# Side-chain swaps in a minibinder against a Thermoproteaceae nucleotidyl transferase domain

The starting design is a helical minibinder of 77 residues, modelled against a polymerase nucleotidyl transferase domain-containing protein from Thermoproteaceae.

Target sequence: MDKWIEIAKAREGEIRARVKQYITERCPSADVVLFGSRARGDYHALSDWDLAIITPAGKYAVVHEEFGQAVYLPLSALNDILTSSMLILDIAHDGVLLCGKGDYWHILLKKVKEYVSEKGLIRTREGWYPAAAEQAL

Starting design: PSLREQVEAVGRRLDRAVANAPSEEALRRSNRRIRPRLNELIRQARREGEYELAEDLALVVKLTASNKWTKEAYAAQ

The two are predicted to dock like this:
Amino acid sequence: MDKWIEIAKAREGEIRARVKQYITERCPSADVVLFGSRARGDYHALSDWDLAIITPAGKYAVVHEEFGQAVYLPLSALNDILTSSMLILDIAHDGVLLCGKGDYWHILLKKVKEYVSEKGLIRTREGWYPAAAEQAL
Amino acid sequence: PSLREQVEAVGRRLDRAVANAPSEEALRRSNRRIRPRLNELIRQARREGEYELAEDLALVVKLTASNKWTKEAYAAQ
């Protein structure tokens, strides 16, 4: 088993290096935000690296990488994404800016805060729900 | 057997899977059959307070589930 553990640790190091390169390549043109278990601090060595790539324009996409997921979040599509997905709410709640100027990240945070306030949403274990629906339970 | 003895036995089972598999697909099938035993040992290690061992075994589970991990990668270590 020791040889297997040694190989696995070397592989984890390779993944970390690949994540670092992935982030660094995108910093000049985006705000890169860590989210998910690693951002919450409830992770282990095998936990996914979950990244949000925030840009002013482009296409919304969820890309599965070897290291985890990369979520491409164009600000130009943010209002549409908010109506169909809770993922951005979680990213805004848990997210930690890794690199970029932070301008796109701050715009996203503001829009999410306005959306959450407008809809009266609260975060539960099961997701984001209107506070009125929570009281009805 | 002790937790450590069970861990070493699974390690030998993984070694045999690498040595005997006629193809990469056969190796992935063998690893899929072994993985539930690793997951049981991880849970046992956590119950016994062996947290470093549990983390190390969890890395081995992820390695054996990777489509990019090969007999070649094992031999090149």
């Amino acid at each position: 088993m020791d040889k297997w553990i040694e190989i696995a640790k070397a592989r984890e190091g390779e993944i970390r290096a690949r994540v670092k390169q992935y982030i660094t390549e995108r910093c000049p043109s985006a705000d890169v935000v860590l989210f998910g278990s690693r951002a919450r601090g409830d992770y282990h060595a095998l936990s996914d690296w979950d990244l949000a790539i925030i840009t002013p324009a482009g296409k919304y996409a969820v890309v599965h990488e070897e290291f985890g997921q990369a979520v491409y979040l164009p600000l130009s599509a943010l209002n549409d994404i908010l109506t169909s997905s809770m993922l951005i709410l979680d990213i805004a709640h848990d997210g930690v800016l890794l690199c970029g100027k932070g301008d796109y990240w701050h715009i996203l945070l503001k829009k999410v805060k306005e959306y959450v306030s407008e809809k009266g949403l609260i975060r539960t274990r099961e997701g984001w729900y209107p506070a009125a629906a929570e009281q009805a339970l | 057997p002790s937790l450590r003895e069970q861990v070493e036995a699974v390690g030998r089972r993984l070694d045999r899977a690498v040595a005997n598999a006629p193809s990469e697909e056969a190796l992935r099938r063998s690893n899929r059959r072994i993985r539930p035993r690793l997951n049981e040992l991880i849970r046992q290690a956590r119950r016994e307070g062996e947290y470093e061992l549990a983390e190390d075994l969890a890395l081995v589970v992820k390695l054996t589930a990777s489509n990019k991990w090969t007999k070649e990668a094992y031999a090149a270590q």

The binder sits mainly on the target's N-terminal helix. From the binder's first helix, V7 and V10 meet target M1, while L14, D15 and V18 gather around target W4. Its third helix runs along target I5, A8, K9, R11 and E12 and reaches the loop bearing A45 and L46. All structures here are predictions, and each change in binding is a model's assessment of them, not a measurement.

Each variant carries one swap in the binder and is compared with the working design, the best found up to that point.

## 1. L38V

L38V is expected to leave affinity about the same. The leucine, in the binder's second helix, only grazes target M1, and the shorter valine makes no lasting contact. So marginal a touch seems to contribute little, and the starting design stays in place.

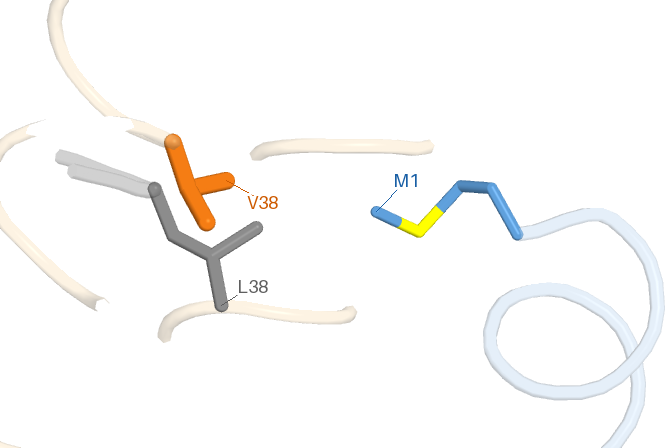
The L38V swap beside target M1, with the old side chain in gray, the new one in orange and target residues in blue. These views use one predicted model apiece and draw its polar contacts as dashes; the text follows the consensus of the predictions, so the two can differ.

## 2. A58W

The A58W variant is expected to bind about as well as the working design. Alanine in the third helix rests against target L46, whereas tryptophan finds no stable partner, and binder Q77 also leaves target K3. The added bulk buys no new interface, and the swap is dropped.

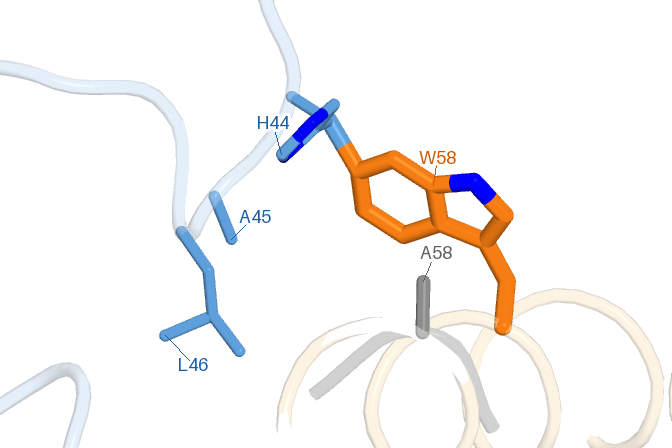
A58W with target H44, A45 and L46.

## 3. L63S

Little change in affinity is expected from L63S. Leucine in the third helix lies against target A8 and R11, and serine keeps only A8. Elsewhere, binder K62 gains a salt bridge to target E12, while binder Y74 and Q77 lose target W4 and K3, respectively. These changes may offset one another. Leucine is retained.

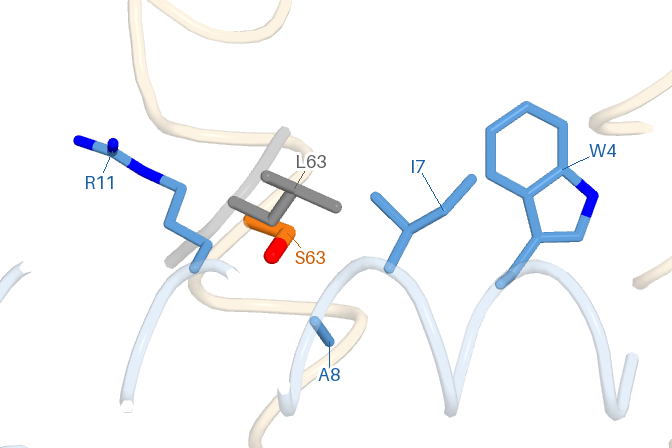
L63S with target W4, I7, A8 and R11.

## 4. D15P

D15P is expected to reduce affinity. The aspartate hydrogen-bonds to target W4, and with proline the model cannot place the binder reliably. Proline cannot supply that side-chain bond and may also distort the first helix, so either effect could contribute. The swap is discarded.

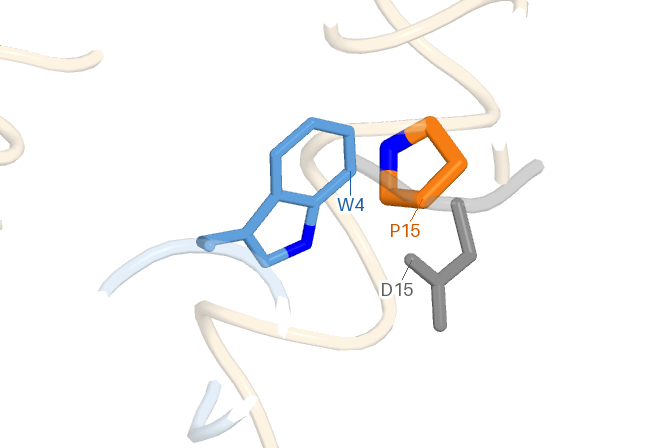
D15P with target W4.

## 5. D56I

The D56I variant is expected to be a much weaker binder. In the third helix, D56 both leans on target I5 and forms a salt bridge with target K9. With isoleucine, no dependable binding arrangement emerges. A hydrophobic side chain might suit I5, but it cannot pair with the lysine, which suggests that the charge matters. Aspartate stays.

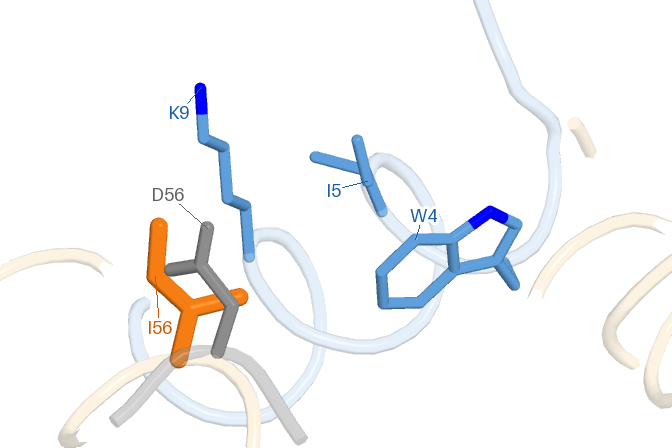
D56I with target W4, I5 and K9.

## 6. K62M

With K62M, expected affinity is essentially unchanged. Here the third-helix lysine simply lies against target L46. Methionine keeps that contact and adds target H44, while binder Q77 loses target K3. One long, flexible side chain apparently substitutes for another when the role is only packing. The working design keeps lysine.

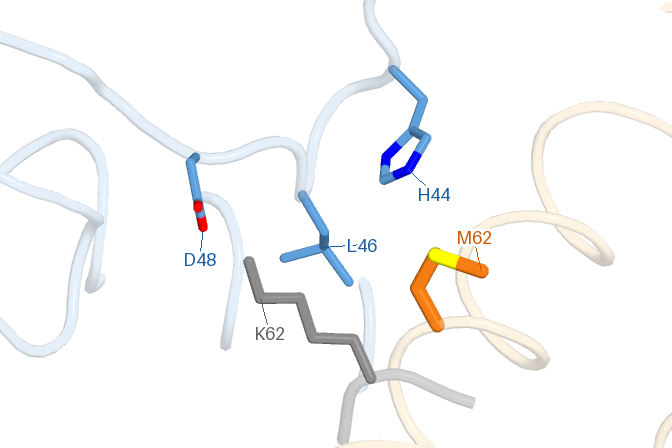
K62M with target H44, L46 and D48.

## 7. Q77R

Q77R is expected to enhance affinity. The C-terminal glutamine touches target K3, but arginine has no persistent target contact, so the benefit appears indirect. The backbone of binder G11 now hydrogen-bonds to target W4, binder K62 forms a salt bridge with target E12, and binder W69 meets target I7, although binder Y74 leaves W4. The binder seems to settle differently, for reasons the contacts do not reveal. This variant becomes the working design.

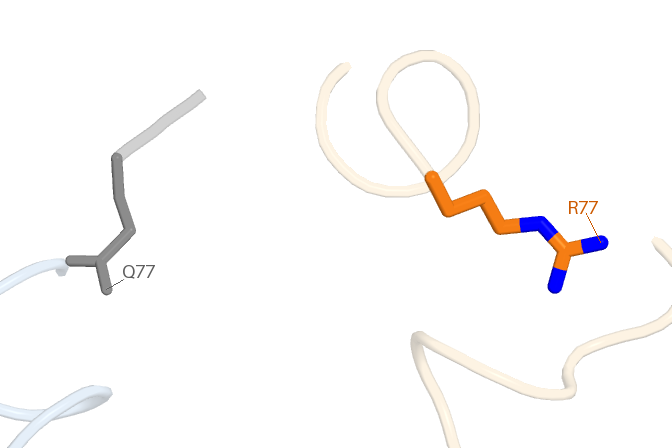
Q77R, with the old binder laid onto the new pose and no target residue near enough to be drawn.

## 8. L59Y

L59Y is expected to reduce affinity sharply. Leucine in the third helix contacts target K9, E12 and L46; tyrosine keeps K9 and E12 and reaches A8 and A45, but gives up L46. Binder K62 gains target H44 and loses its salt bridge to E12, and binder L63 loses target I7. Binder T70 and A73 move against target W4, and binder K68 moves away from the like-charged target R11.

In this setting the ring may shift the binder at the expense of useful interactions, despite the new contacts. The swap is not adopted.

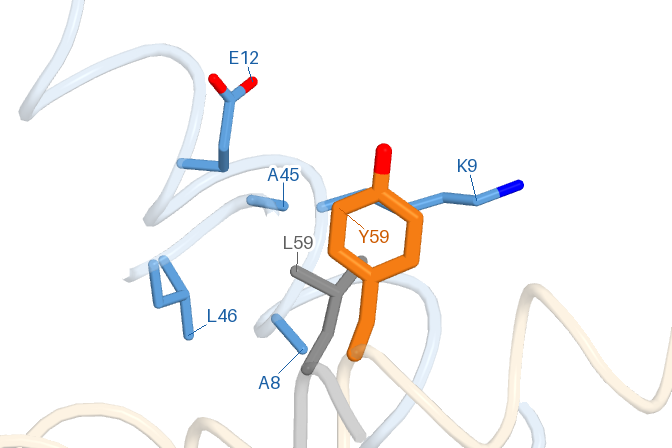
L59Y with target A8, K9, E12, A45 and L46.

## 9. E8K

The charge reversal E8K is expected to have little effect on affinity. Glutamate in the first helix hydrogen-bonds to the backbone of target M1, but sits near the negatively charged target D2. Lysine engages neither steadily. Losing a bond and relieving a repulsion may roughly cancel, and glutamate remains.

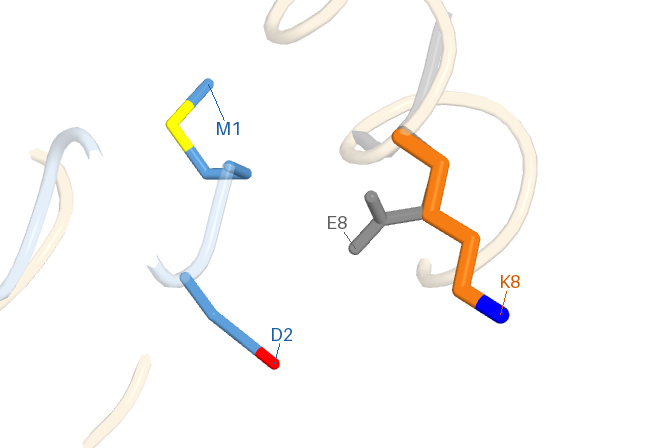
E8K with target M1 and D2.

## 10. L57K

A much weaker binder is expected from L57K. This third-helix leucine helps enclose target M1, together with binder V7, V10 and V60. The lysine variant cannot be positioned with confidence, probably because a charge is costly in this nonpolar cluster. Leucine is kept.

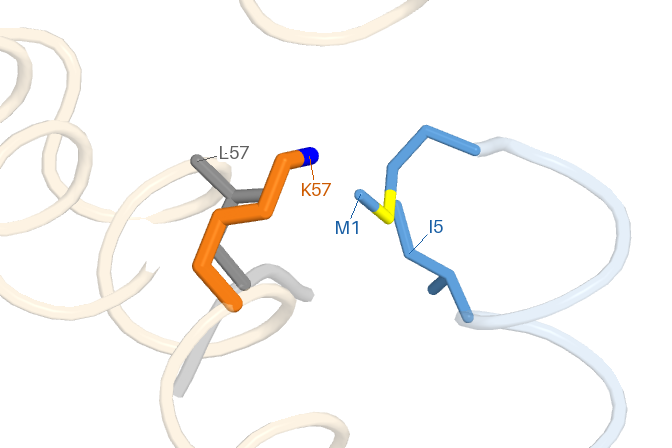
L57K with target M1 and I5.

## 11. E72H

E72H is expected to reduce affinity. In the working design, this fourth-helix glutamate forms a salt bridge with target R11, and histidine makes no sustained contact in its place. Target L46 also loses its contact with binder L59 and its backbone hydrogen bond to binder K62. Binder K68 no longer sits near R11, but that relief seems too small to compensate. Glutamate stays.

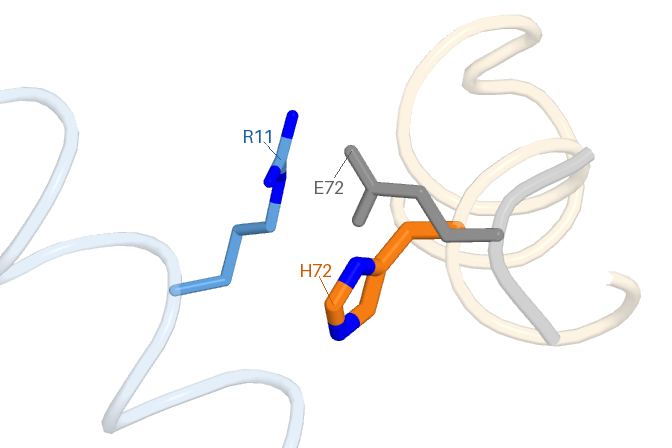
E72H with target R11.

## 12. L63K

The L63K variant is expected to be a far weaker binder. Leucine now nestles among target I7, A8 and R11, and lysine leaves the predicted placement uncertain. Since serine is tolerated here in the starting design, loss of the leucine alone is an unlikely explanation. More probably, a long, positive side chain fits poorly on a nonpolar patch beside an arginine. The swap is rejected.

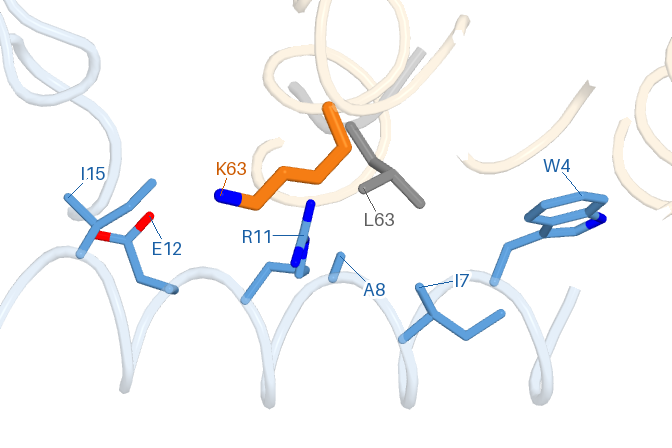
L63K with target W4, I7, A8, R11, E12 and I15.

## 13. K62F

For K62F, the expectation is reduced affinity. The lysine now forms a salt bridge with target E12, hydrogen-bonds to the backbone of target L46 and lies against that residue. Phenylalanine offers only packing, against target H44 and L46. Binder L59 also loses E12 and L46, and binder K68 moves away from target R11.

Methionine reaches the same target residues at no evident cost in the starting design, where lysine has yet to make its polar bonds. Those bonds may account for the difference, as may the rigid ring. Lysine is retained.

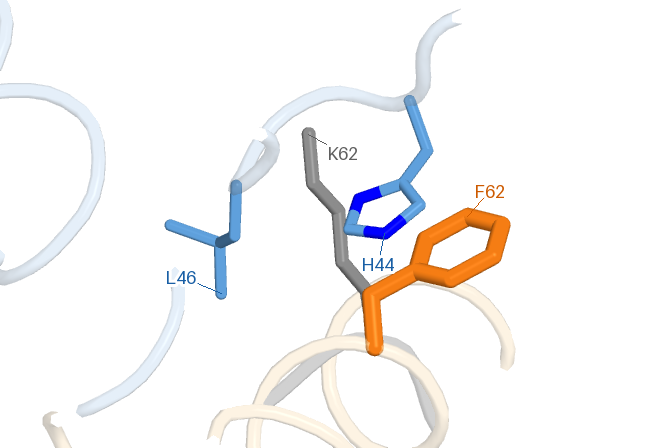
K62F with target H44 and L46, the old binder laid onto the new pose.

## 14. S66E

S66E is expected to reduce affinity greatly. This loop serine makes glancing contact with the target's E66, which happens to share its number. With glutamate in the binder, the model finds no convincing placement. A larger, negative side chain facing a target carboxylate is the likely cause, and serine stays.

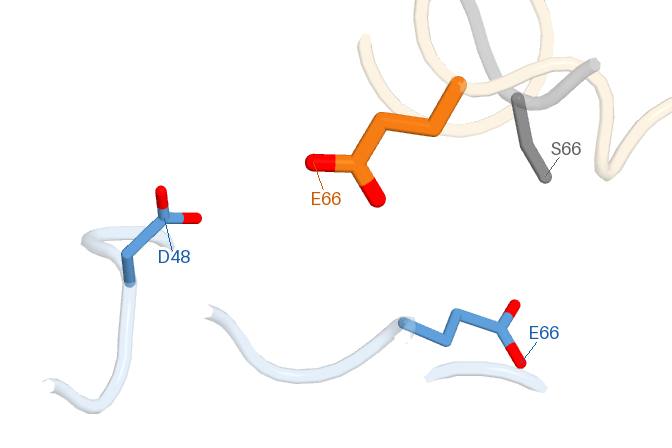
Binder S66E with target D48 and E66, the variant laid onto the earlier design's pose.

## 15. V18I

The V18I variant is expected to be a stronger binder. Both side chains lie against target W4 from the first helix, and isoleucine's extra carbon may cover the indole ring more fully. Binder W69 also gains contact with target R11, while binder K68 loses a salt bridge to target E66. V18I joins Q77R in the working design.

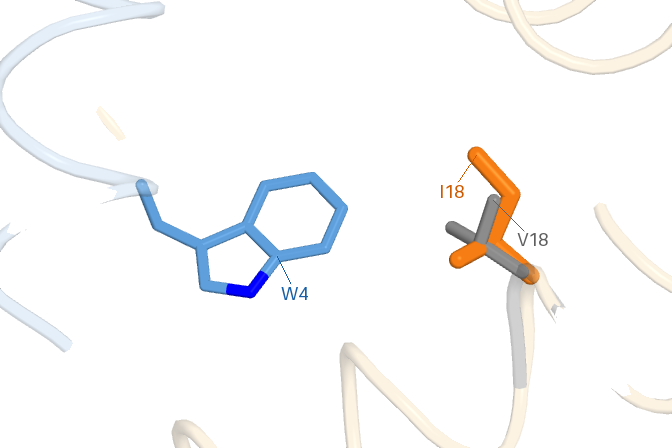
V18I with target W4.

## 16. D15N

D15N is expected to reduce affinity markedly. Besides its hydrogen bond to target W4, the aspartate now has a salt bridge to target K3. Asparagine is nearly the same shape and can still hydrogen-bond, yet it yields no reliable model of the complex. Together with the proline variant, this points to a need for the carboxylate itself. Aspartate is kept.

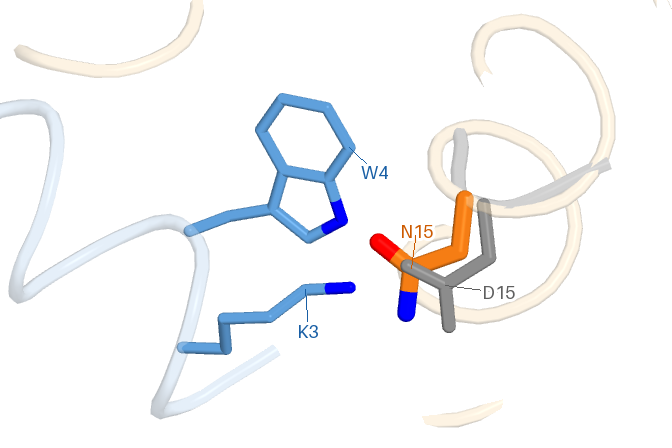
D15N with target K3 and W4, the variant laid onto the earlier design's pose.

## 17. L59Y

Made in the present working design, L59Y is expected to enhance affinity. Tyrosine keeps leucine's contacts with target K9, E12 and L46 and adds A8, while binder R4 gains a salt bridge to target D2.

Variant 8 carries the same swap with the opposite outcome, and the two sequences differ only by V18I. This time the ring holds on to L46, and binder K62 keeps its salt bridge to E12. Isoleucine may steady the binder enough to accommodate tyrosine, although the contacts do not show how. The swap is carried forward.

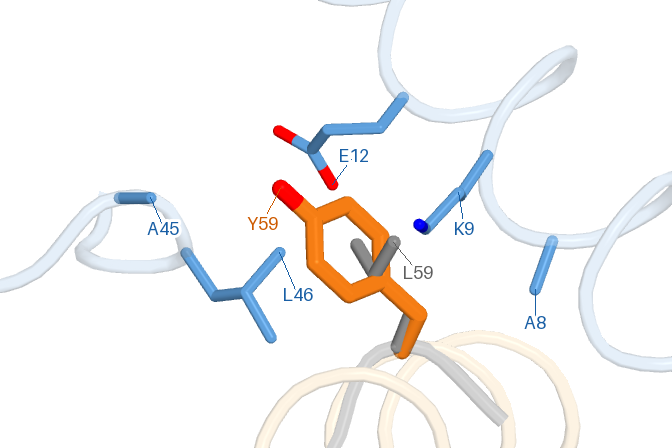
L59Y with target A8, K9, E12, A45 and L46.

## The resulting design

The best design combines Q77R, V18I and L59Y. It is expected to be a much stronger binder than the starting design, and its interface is predicted with confidence.

Final design: PSLREQVEAVGRRLDRAIANAPSEEALRRSNRRIRPRLNELIRQARREGEYELAEDLAYVVKLTASNKWTKEAYAAR

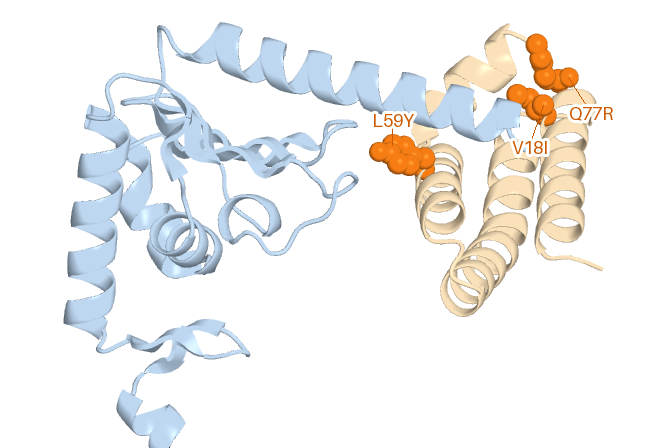
The final complex, with the target in pale blue, the binder in pale orange and the side chains that differ from the start as orange spheres.

## What the target wants from a binder

The predictions favor nonpolar cover for the target's N-terminal helix. Binder V7, V10, L57 and V60 surround target M1; L14, I18, V60 and W69 surround target W4; and L63 covers target I7 and A8. Isoleucine is preferred to valine at binder position 18, and tyrosine at 59 is favored only alongside that isoleucine. Arginine at 77 helps without a steady contact of its own.

Around this core, the predictions favor complementary charges: binder D15 for target K3, with a hydrogen bond to W4, D56 for target K9, E72 for target R11, and K62 for target E12. Binder position 66 appears best kept small and uncharged. The swaps to avoid are those that remove the acids at 15, 56 or 72, put lysine at 57 or 63, replace the bonded K62 with phenylalanine, or set a glutamate against target E66.